# Changing a nanobody's contacts with fructosamine kinase

The surface of fructosamine kinase covered by this nanobody takes in an N-terminal strand, several loops and a helical region near the C-terminus. All structures and shifts in binding described here were computed, not measured.

Target sequence: MDTFVKNTTGRAADWEAAGLDWLARAEPDGGVRICRVLGRPDGGLELERIREAAPSKSAAGAFGQALAVTHDAGAPAFGAGPDGWEGDGYQGPAGQQLDLRLGSWGSWGEFCAAARVAPLVRAGRFGADERALFGKLCDRLRAGDFDDDDAPARCHGDLWSGNVLWTEDEVVLIDPTAFGGHRESDLAALSLFGAPHLREIIAGYQQVHPLQEGWEDRVALHQIHLMLLHAVLFGGGYVTRALEIARRYA

Starting nanobody: QVQLVETGGGSVQAGDSLTLSCAASERTDNLLYMGWYRQVPGKEREPVAALDLMLGEINYADSVEGRFTISRDNAKNTMYLRMSSLKPEDTAVYYCAALIFDRYLGFTLYWGQGTQVTVSS

Modelled complex:
Amino acid sequence: MDTFVKNTTGRAADWEAAGLDWLARAEPDGGVRICRVLGRPDGGLELERIREAAPSKSAAGAFGQALAVTHDAGAPAFGAGPDGWEGDGYQGPAGQQLDLRLGSWGSWGEFCAAARVAPLVRAGRFGADERALFGKLCDRLRAGDFDDDDAPARCHGDLWSGNVLWTEDEVVLIDPTAFGGHRESDLAALSLFGAPHLREIIAGYQQVHPLQEGWEDRVALHQIHLMLLHAVLFGGGYVTRALEIARRYA
Amino acid sequence: QVQLVETGGGSVQAGDSLTLSCAASERTDNLLYMGWYRQVPGKEREPVAALDLMLGEINYADSVEGRFTISRDNAKNTMYLRMSSLKPEDTAVYYCAALIFDRYLGFTLYWGQGTQVTVSS
Repeated sequence: MDTFVKNTTGRAADWEAAGLDWLARAEPDGGVRICRVLGRPDGGLELERIREAAPSKSAAGAFGQALAVTHDAGAPAFGAGPDGWEGDGYQGPAGQQLDLRLGSWGSWGEFCAAARVAPLVRAGRFGADERALFGKLCDRLRAGDFDDDDAPARCHGDLWSGNVLWTEDEVVLIDPTAFGGHRESDLAALSLFGAPHLREIIAGYQQVHPLQEGWEDRVALHQIHLMLLHAVLFGGGYVTRALEIARRYA
Repeated sequence: QVQLVETGGGSVQAGDSLTLSCAASERTDNLLYMGWYRQVPGKEREPVAALDLMLGEINYADSVEGRFTISRDNAKNTMYLRMSSLKPEDTAVYYCAALIFDRYLGFTLYWGQGTQVTVSS
């Protein structure tokens, strides 16, 4: 396989490598294939280059099954970083990365409120009424209104369709912001900009780990993080979309 | 790899018009967003106007809506910000930005070096 070298260096490169390595530990158990870190030239990243092929239904079904296995490999808590990682991670595009809050929460709702919603609302340009609306959403999250029995999953953290590389036989994942999270959040990210064969991915996933009742109604809730991140970075329609989500679930 | 070069900044009087240009060094097939930001010393950089290709929208900050117009010339790989009815409050360094997706590098937000716009009373 060919390789390529990213210009990313320092702690940001360490962060990406830690996420890739942590996700890849599920591969021997049937987890999804992860782009390999082949080296650290000058503190950067030398990565496996993937020979792409057209998406197929059979690869999509296999991906769904493998993703459930990767998620089931788990994390010690909601909000936990890759094993051995200290401090916060990074999110957002190269050229304007933001801190990604990590930590240890026993409940998804408490984690989501404290580490995903509240920090981005504080960073964003919201008026008093809008901040109050996000406050109501955070109150419901902290109260456990959206919690379930699923243990913290080993999430990719940025699982939109562009980070899914299709090969002849399988999917390979790239560019994670990996942390202990809710499995529905990764699946919601796949639907945000469309993914090939999403129905087959979900069907394969549910053969290994059936999703909790009502998951389809929660897809938009699990997109709140990405909408708030984009609202902070770009403003515009992302502000509107984040508010629509808050109104729906607050 | 992509470089953005702003031109068109300068000093003008209140009520004047000015057009900024942002030329990209190469054609960008996976362009997802192009926008203008501005920064006043001691404050954070803020969005001004954007072509959001992910949502299919054109967005303006409330403070400039109706006065500024963003446009793009795809053949020249260039974005423009036409600023009319300029006010002293529009004085800032203006930056263009482009969000480009690369399957291996991910999202990268490229920034220009900035161009000063100064509006006198």

Residues are numbered sequentially along each chain, without an antibody scheme.

## Round 1: Asp52 to Tyr, Leu109 to Tyr

Scoring this pair suggested far poorer binding. Binder Asp52, in CDR2, had hydrogen-bonded to target Tyr238, while Leu109, in CDR3, lay against target Pro93, Gln96 and Phe234. The variant could not be placed reliably, leaving no contacts to interpret. The starting design stayed.

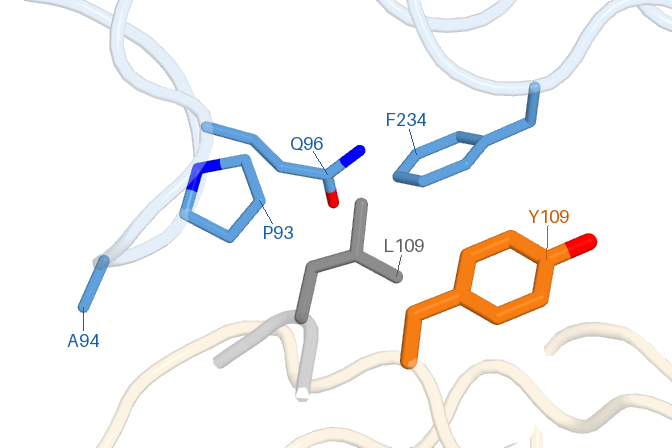
Leu109 to Tyr, with the old side chain gray, the new one orange, and target Pro93, Gln96 and Phe234 blue. These views use one predicted model apiece and draw its polar contacts as dashes; a bond that most other predictions lack is treated as absent in the text.

## Round 2: Phe101 to Arg, Leu105 to Phe, Leu109 to Tyr

The modelled interaction lost strength against the running best, and these CDR3 changes were dropped. Binder Phe101 had rested on target Trp160 and Gly162, whereas arginine only grazed Gly162 and Leu165. Phe105 added contact with target Phe4, and Tyr109 kept leucine's partners. Lost aromatic packing may have outweighed the gain.

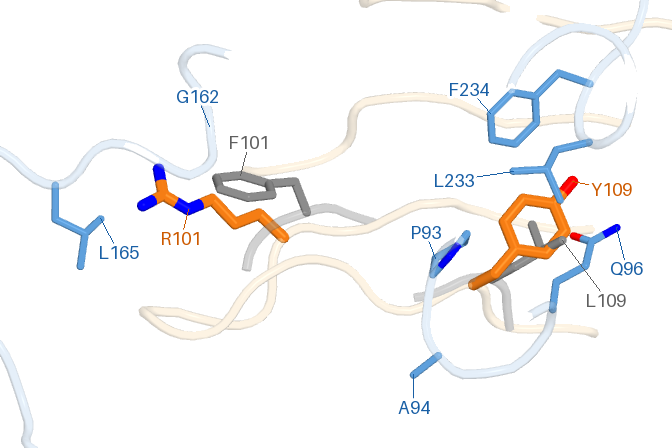
Leu109 to Tyr and Phe101 to Arg, with target Pro93, Gly162 and Phe234.

## Round 3: Leu105 to Gln, Phe107 to Tyr

The predicted grip was tighter than before. Binder Leu105 had simply leaned on target Lys6; glutamine kept that contact and hydrogen-bonded to the Val5 and Asn7 backbone and the Asn7 side chain. Binder Tyr107, like phenylalanine, touched target Pro93 and Trp160. An amide suits exposed backbone, so Gln105 plausibly helped, though it was not tested alone. Both changes were carried forward.

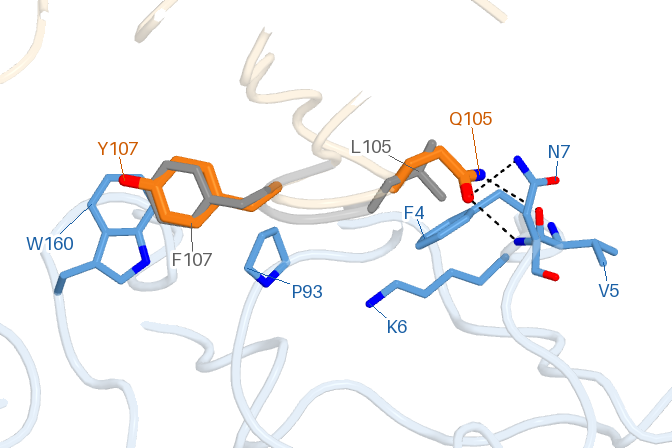
Leu105 to Gln and Phe107 to Tyr, with target Val5, Asn7, Pro93 and Trp160.

## Round 4: Leu53 to Lys, Gly56 to Asp, Tyr104 to Arg

Computed affinity improved over the running best, and all three were kept. CDR2 positions 53 and 56 had no lasting target contact before or after. Binder Arg104 still lay against target Phe4 and Arg49, but traded tyrosine's hydrogen bond to Arg49 for a close approach of like charges. These contacts do not explain the gain.

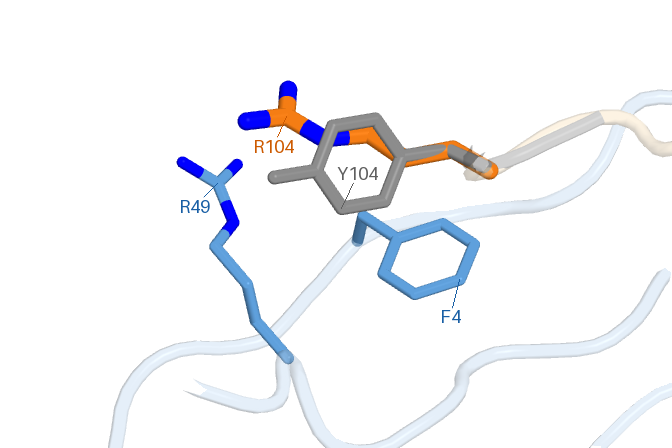
Tyr104 to Arg, with target Phe4 and Arg49.

## Round 5: Met54 to Val, Gln105 to Asp, Tyr107 to Ala

Carrying these changes, the nanobody was predicted to bind more weakly, so none was retained. Binder Val54 lost methionine's contact with target His230, Asp105 lost target Val5 and Lys6, and Ala107 no longer reached target Pro93 or Trp160. Any of these shorter side chains could have contributed.

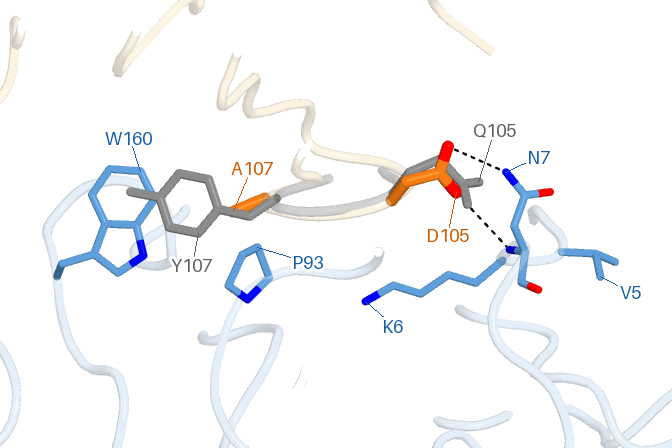
Gln105 to Asp and Tyr107 to Ala, with target Val5, Lys6, Pro93 and Trp160.

## Round 6: Tyr107 to Ser

The modelled interface was plausibly more stable, making this the running best. Serine gave up target Trp160 but kept Pro93 and the backbone hydrogen bond to Ala94. Binder Tyr37, in the framework, gained a hydrogen bond to the backbone of target Phe234. Perhaps a smaller residue let the binder settle better while preserving the Pro93 contact that alanine had lost.

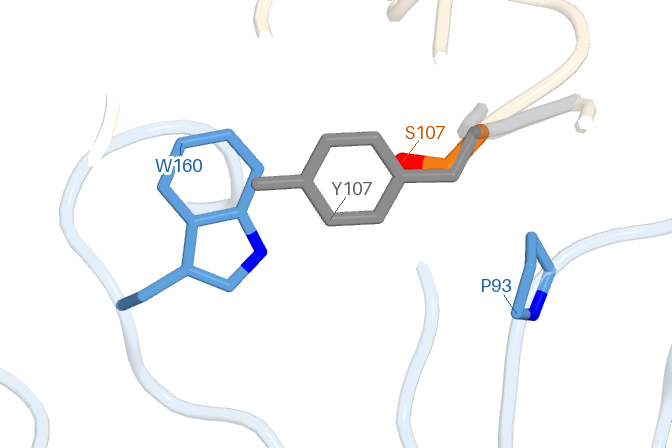
Tyr107 to Ser, with target Pro93 and Trp160.

## Round 7: Leu109 to Ile

Scoring suggested essentially unchanged binding. Isoleucine preserved contacts with target Pro93, Ala94, Gln96 and Phe234 and added Gly95. Either aliphatic shape apparently fitted, and leucine stayed.

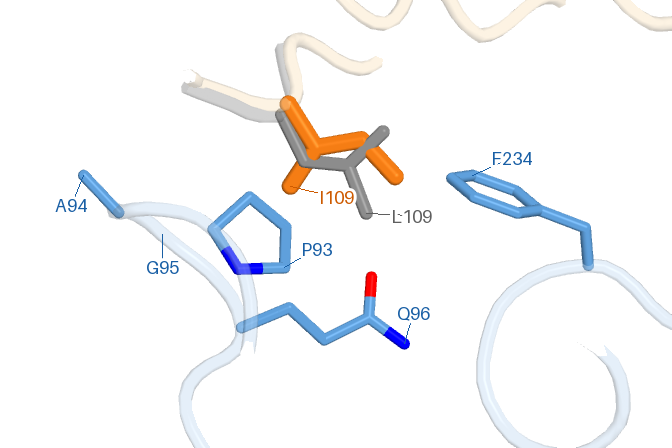
Leu109 to Ile, with target Pro93, Gly95, Gln96 and Phe234.

## Round 8: Glu57 to Gln

The predicted interaction roughly kept the strength of the running best. Binder Glu57, in CDR2, had formed a salt bridge with target Arg241, while glutamine merely brushed Gly237. The bridge seemed to add little, as is common where water competes for charges. Glutamate remained.

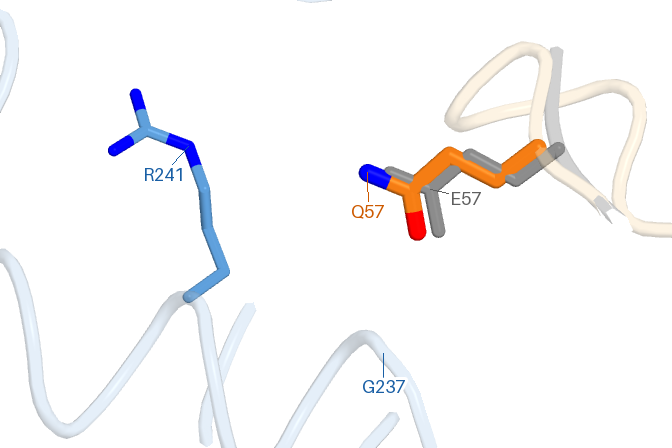
Glu57 to Gln, with target Gly237 and Arg241.

## Round 9: Leu55 to Gly

The computed grip was looser than before. Binder Leu55 had nestled against Gly237, Tyr238 and Arg241 on a target helix. Glycine hardly reached them, and binder Glu57 lost its salt bridge. Since that bridge had looked dispensable, lost packing or a floppier CDR2 was the likelier cause. Leucine was kept.

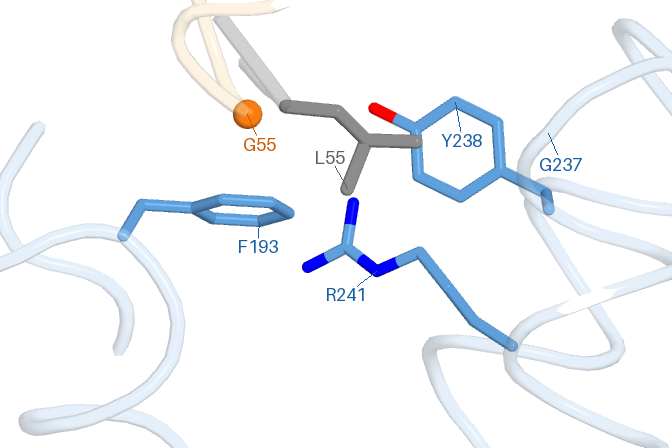
Leu55 to Gly, with target Gly237, Tyr238 and Arg241.

## Round 10: Tyr33 to Phe, Phe101 to Ala, Gly106 to Phe

Predicted affinity declined sharply, and the set was discarded. In CDR1, Phe33 still met target Phe234, and in CDR3, Phe106 gained packing against target Phe4 and Lys6. However, Ala101 lost target Trp160 and Gly162, and binder Arg103 lost both target Leu165 and its salt bridge to Glu52. Removing one ring and adding another may have rearranged CDR3.

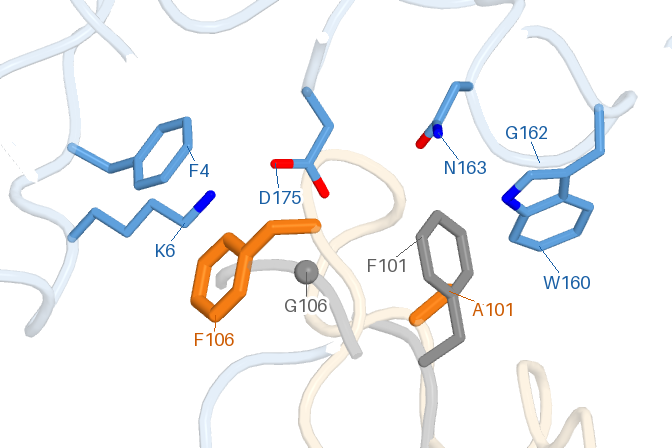
Gly106 to Phe and Phe101 to Ala, with target Phe4, Lys6, Trp160 and Gly162.

## Round 11: Arg104 to Tyr, Ser107 to Phe

With these two starting residues restored, the nanobody was expected to bind more weakly, and neither was kept. Tyr104 removed the like-charge pairing with target Arg49, and Phe107 regained target Trp160. Both looked favorable locally, but binder Trp111 lost its hydrogen bond to target Gln96 and binder Tyr37 switched partners, hinting at a shifted fit.

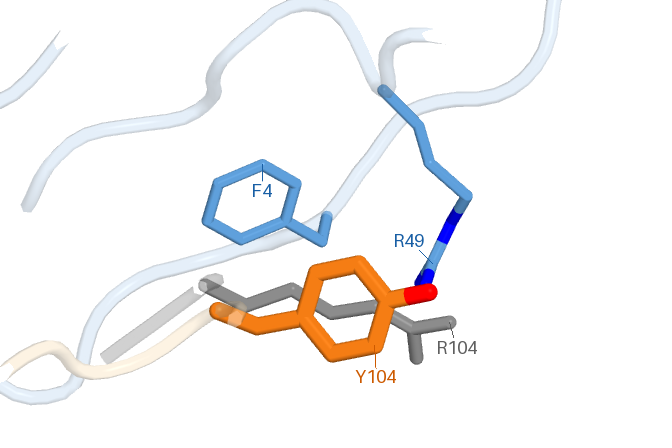
Arg104 to Tyr, with target Phe4 and Arg49.

## Round 12: Arg104 to Tyr, Thr108 to Tyr

The modelled interface was about as stable as before, so the running best stood. Tyr104 again lay against target Phe4 and Arg49, while Tyr108 extended threonine's contact with target Ala94 to Gly95. This pointed to Phe107 as the previous round's problem, unless Tyr108 masked a cost here.

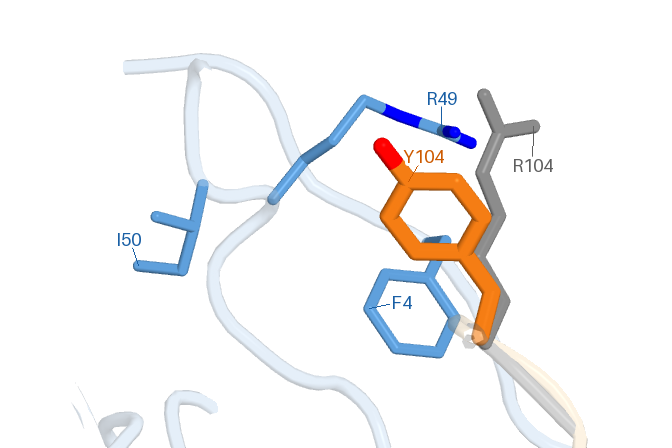
Arg104 to Tyr, with target Phe4, Arg49 and Ile50.

## Round 13: Leu32 to Gly, Phe101 to Gln, Leu109 to Tyr

Scoring suggested poorer binding, and the changes were set aside. Gly32 removed a CDR1 contact with target Trp160. Gln101 still reached that tryptophan but lost target Gly162, and Tyr109 held leucine's contacts. Thinner hydrophobic cover over Trp160 was one possible cause.

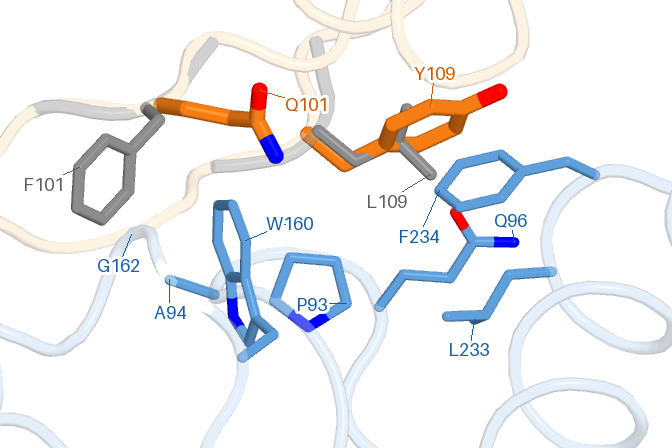
Leu109 to Tyr and Phe101 to Gln, with target Pro93, Trp160, Gly162 and Phe234.

## Round 14: Leu99 to Glu, Leu109 to Val

The computed interaction about matched the running best in strength. Despite its charge, binder Glu99 lay against target Pro93 and Phe234 as leucine had, perhaps through its methylene groups. Val109 preserved that position's contacts. Both leucines stayed.

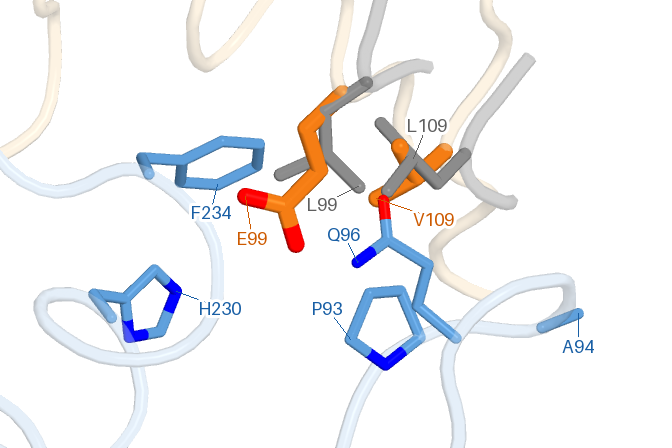
Leu109 to Val and Leu99 to Glu, with target Pro93, Gln96 and Phe234.

## Round 15: Arg104 to Glu, Ser107 to Trp, Leu109 to Tyr

The predicted grip was much looser, and the set was rejected. Glu104 gained a salt bridge with target Arg49, Trp107 reached target Trp160, and Tyr109 kept leucine's partners. Yet binder Tyr37 and Trp111 lost their hydrogen bonds to the target. Two bulky rings may have displaced the framework.

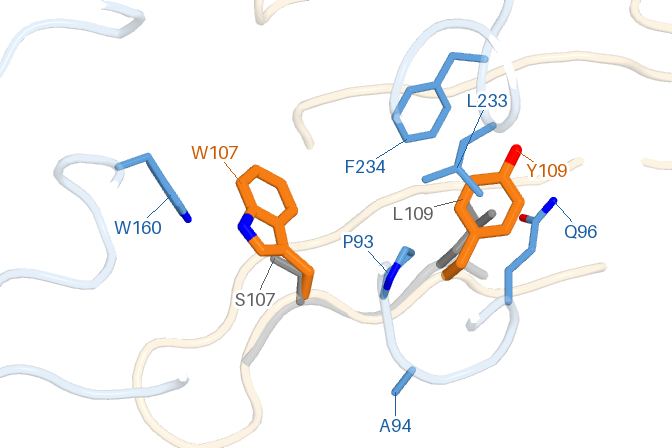
Leu109 to Tyr and Ser107 to Trp, with target Pro93, Gln96, Trp160 and Phe234.

## The final design and what this target wants

The best design came from round 6 and was predicted to bind far better than the start. It carried Leu53 to Lys, Gly56 to Asp, Tyr104 to Arg, Leu105 to Gln and Phe107 to Ser.

Final sequence: QVQLVETGGGSVQAGDSLTLSCAASERTDNLLYMGWYRQVPGKEREPVAALDKMLDEINYADSVEGRFTISRDNAKNTMYLRMSSLKPEDTAVYYCAALIFDRRQGSTLYWGQGTQVTVSS

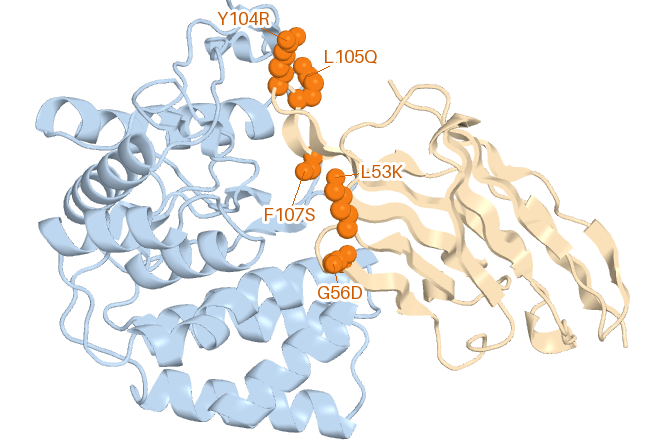
The final complex, with the target pale blue, the binder pale orange and side chains that differ from the start as orange spheres.

The predictions favored hydrophobic packing from binder Leu55 onto the helix around target Tyr238, and serine over tyrosine at binder position 107, beside target Pro93. Less directly, combined changes supported an aromatic Phe101 against target Trp160 and a hydrogen-bonding Gln105 along target Val5 to Asn7. Binder positions 107 and 109 held target Ala94 through backbone hydrogen bonds, with leucine, isoleucine or valine acceptable at 109.

The predictions argued against stripping the side chain from binder position 55, replacing Phe101 or putting a large ring at 107. Every variant with Tyr109 also fared worse, although that change never came alone. Charge pairing was a poor guide: the bridge to target Arg241 was dispensable, and a new one to target Arg49 did not rescue a bulky CDR3.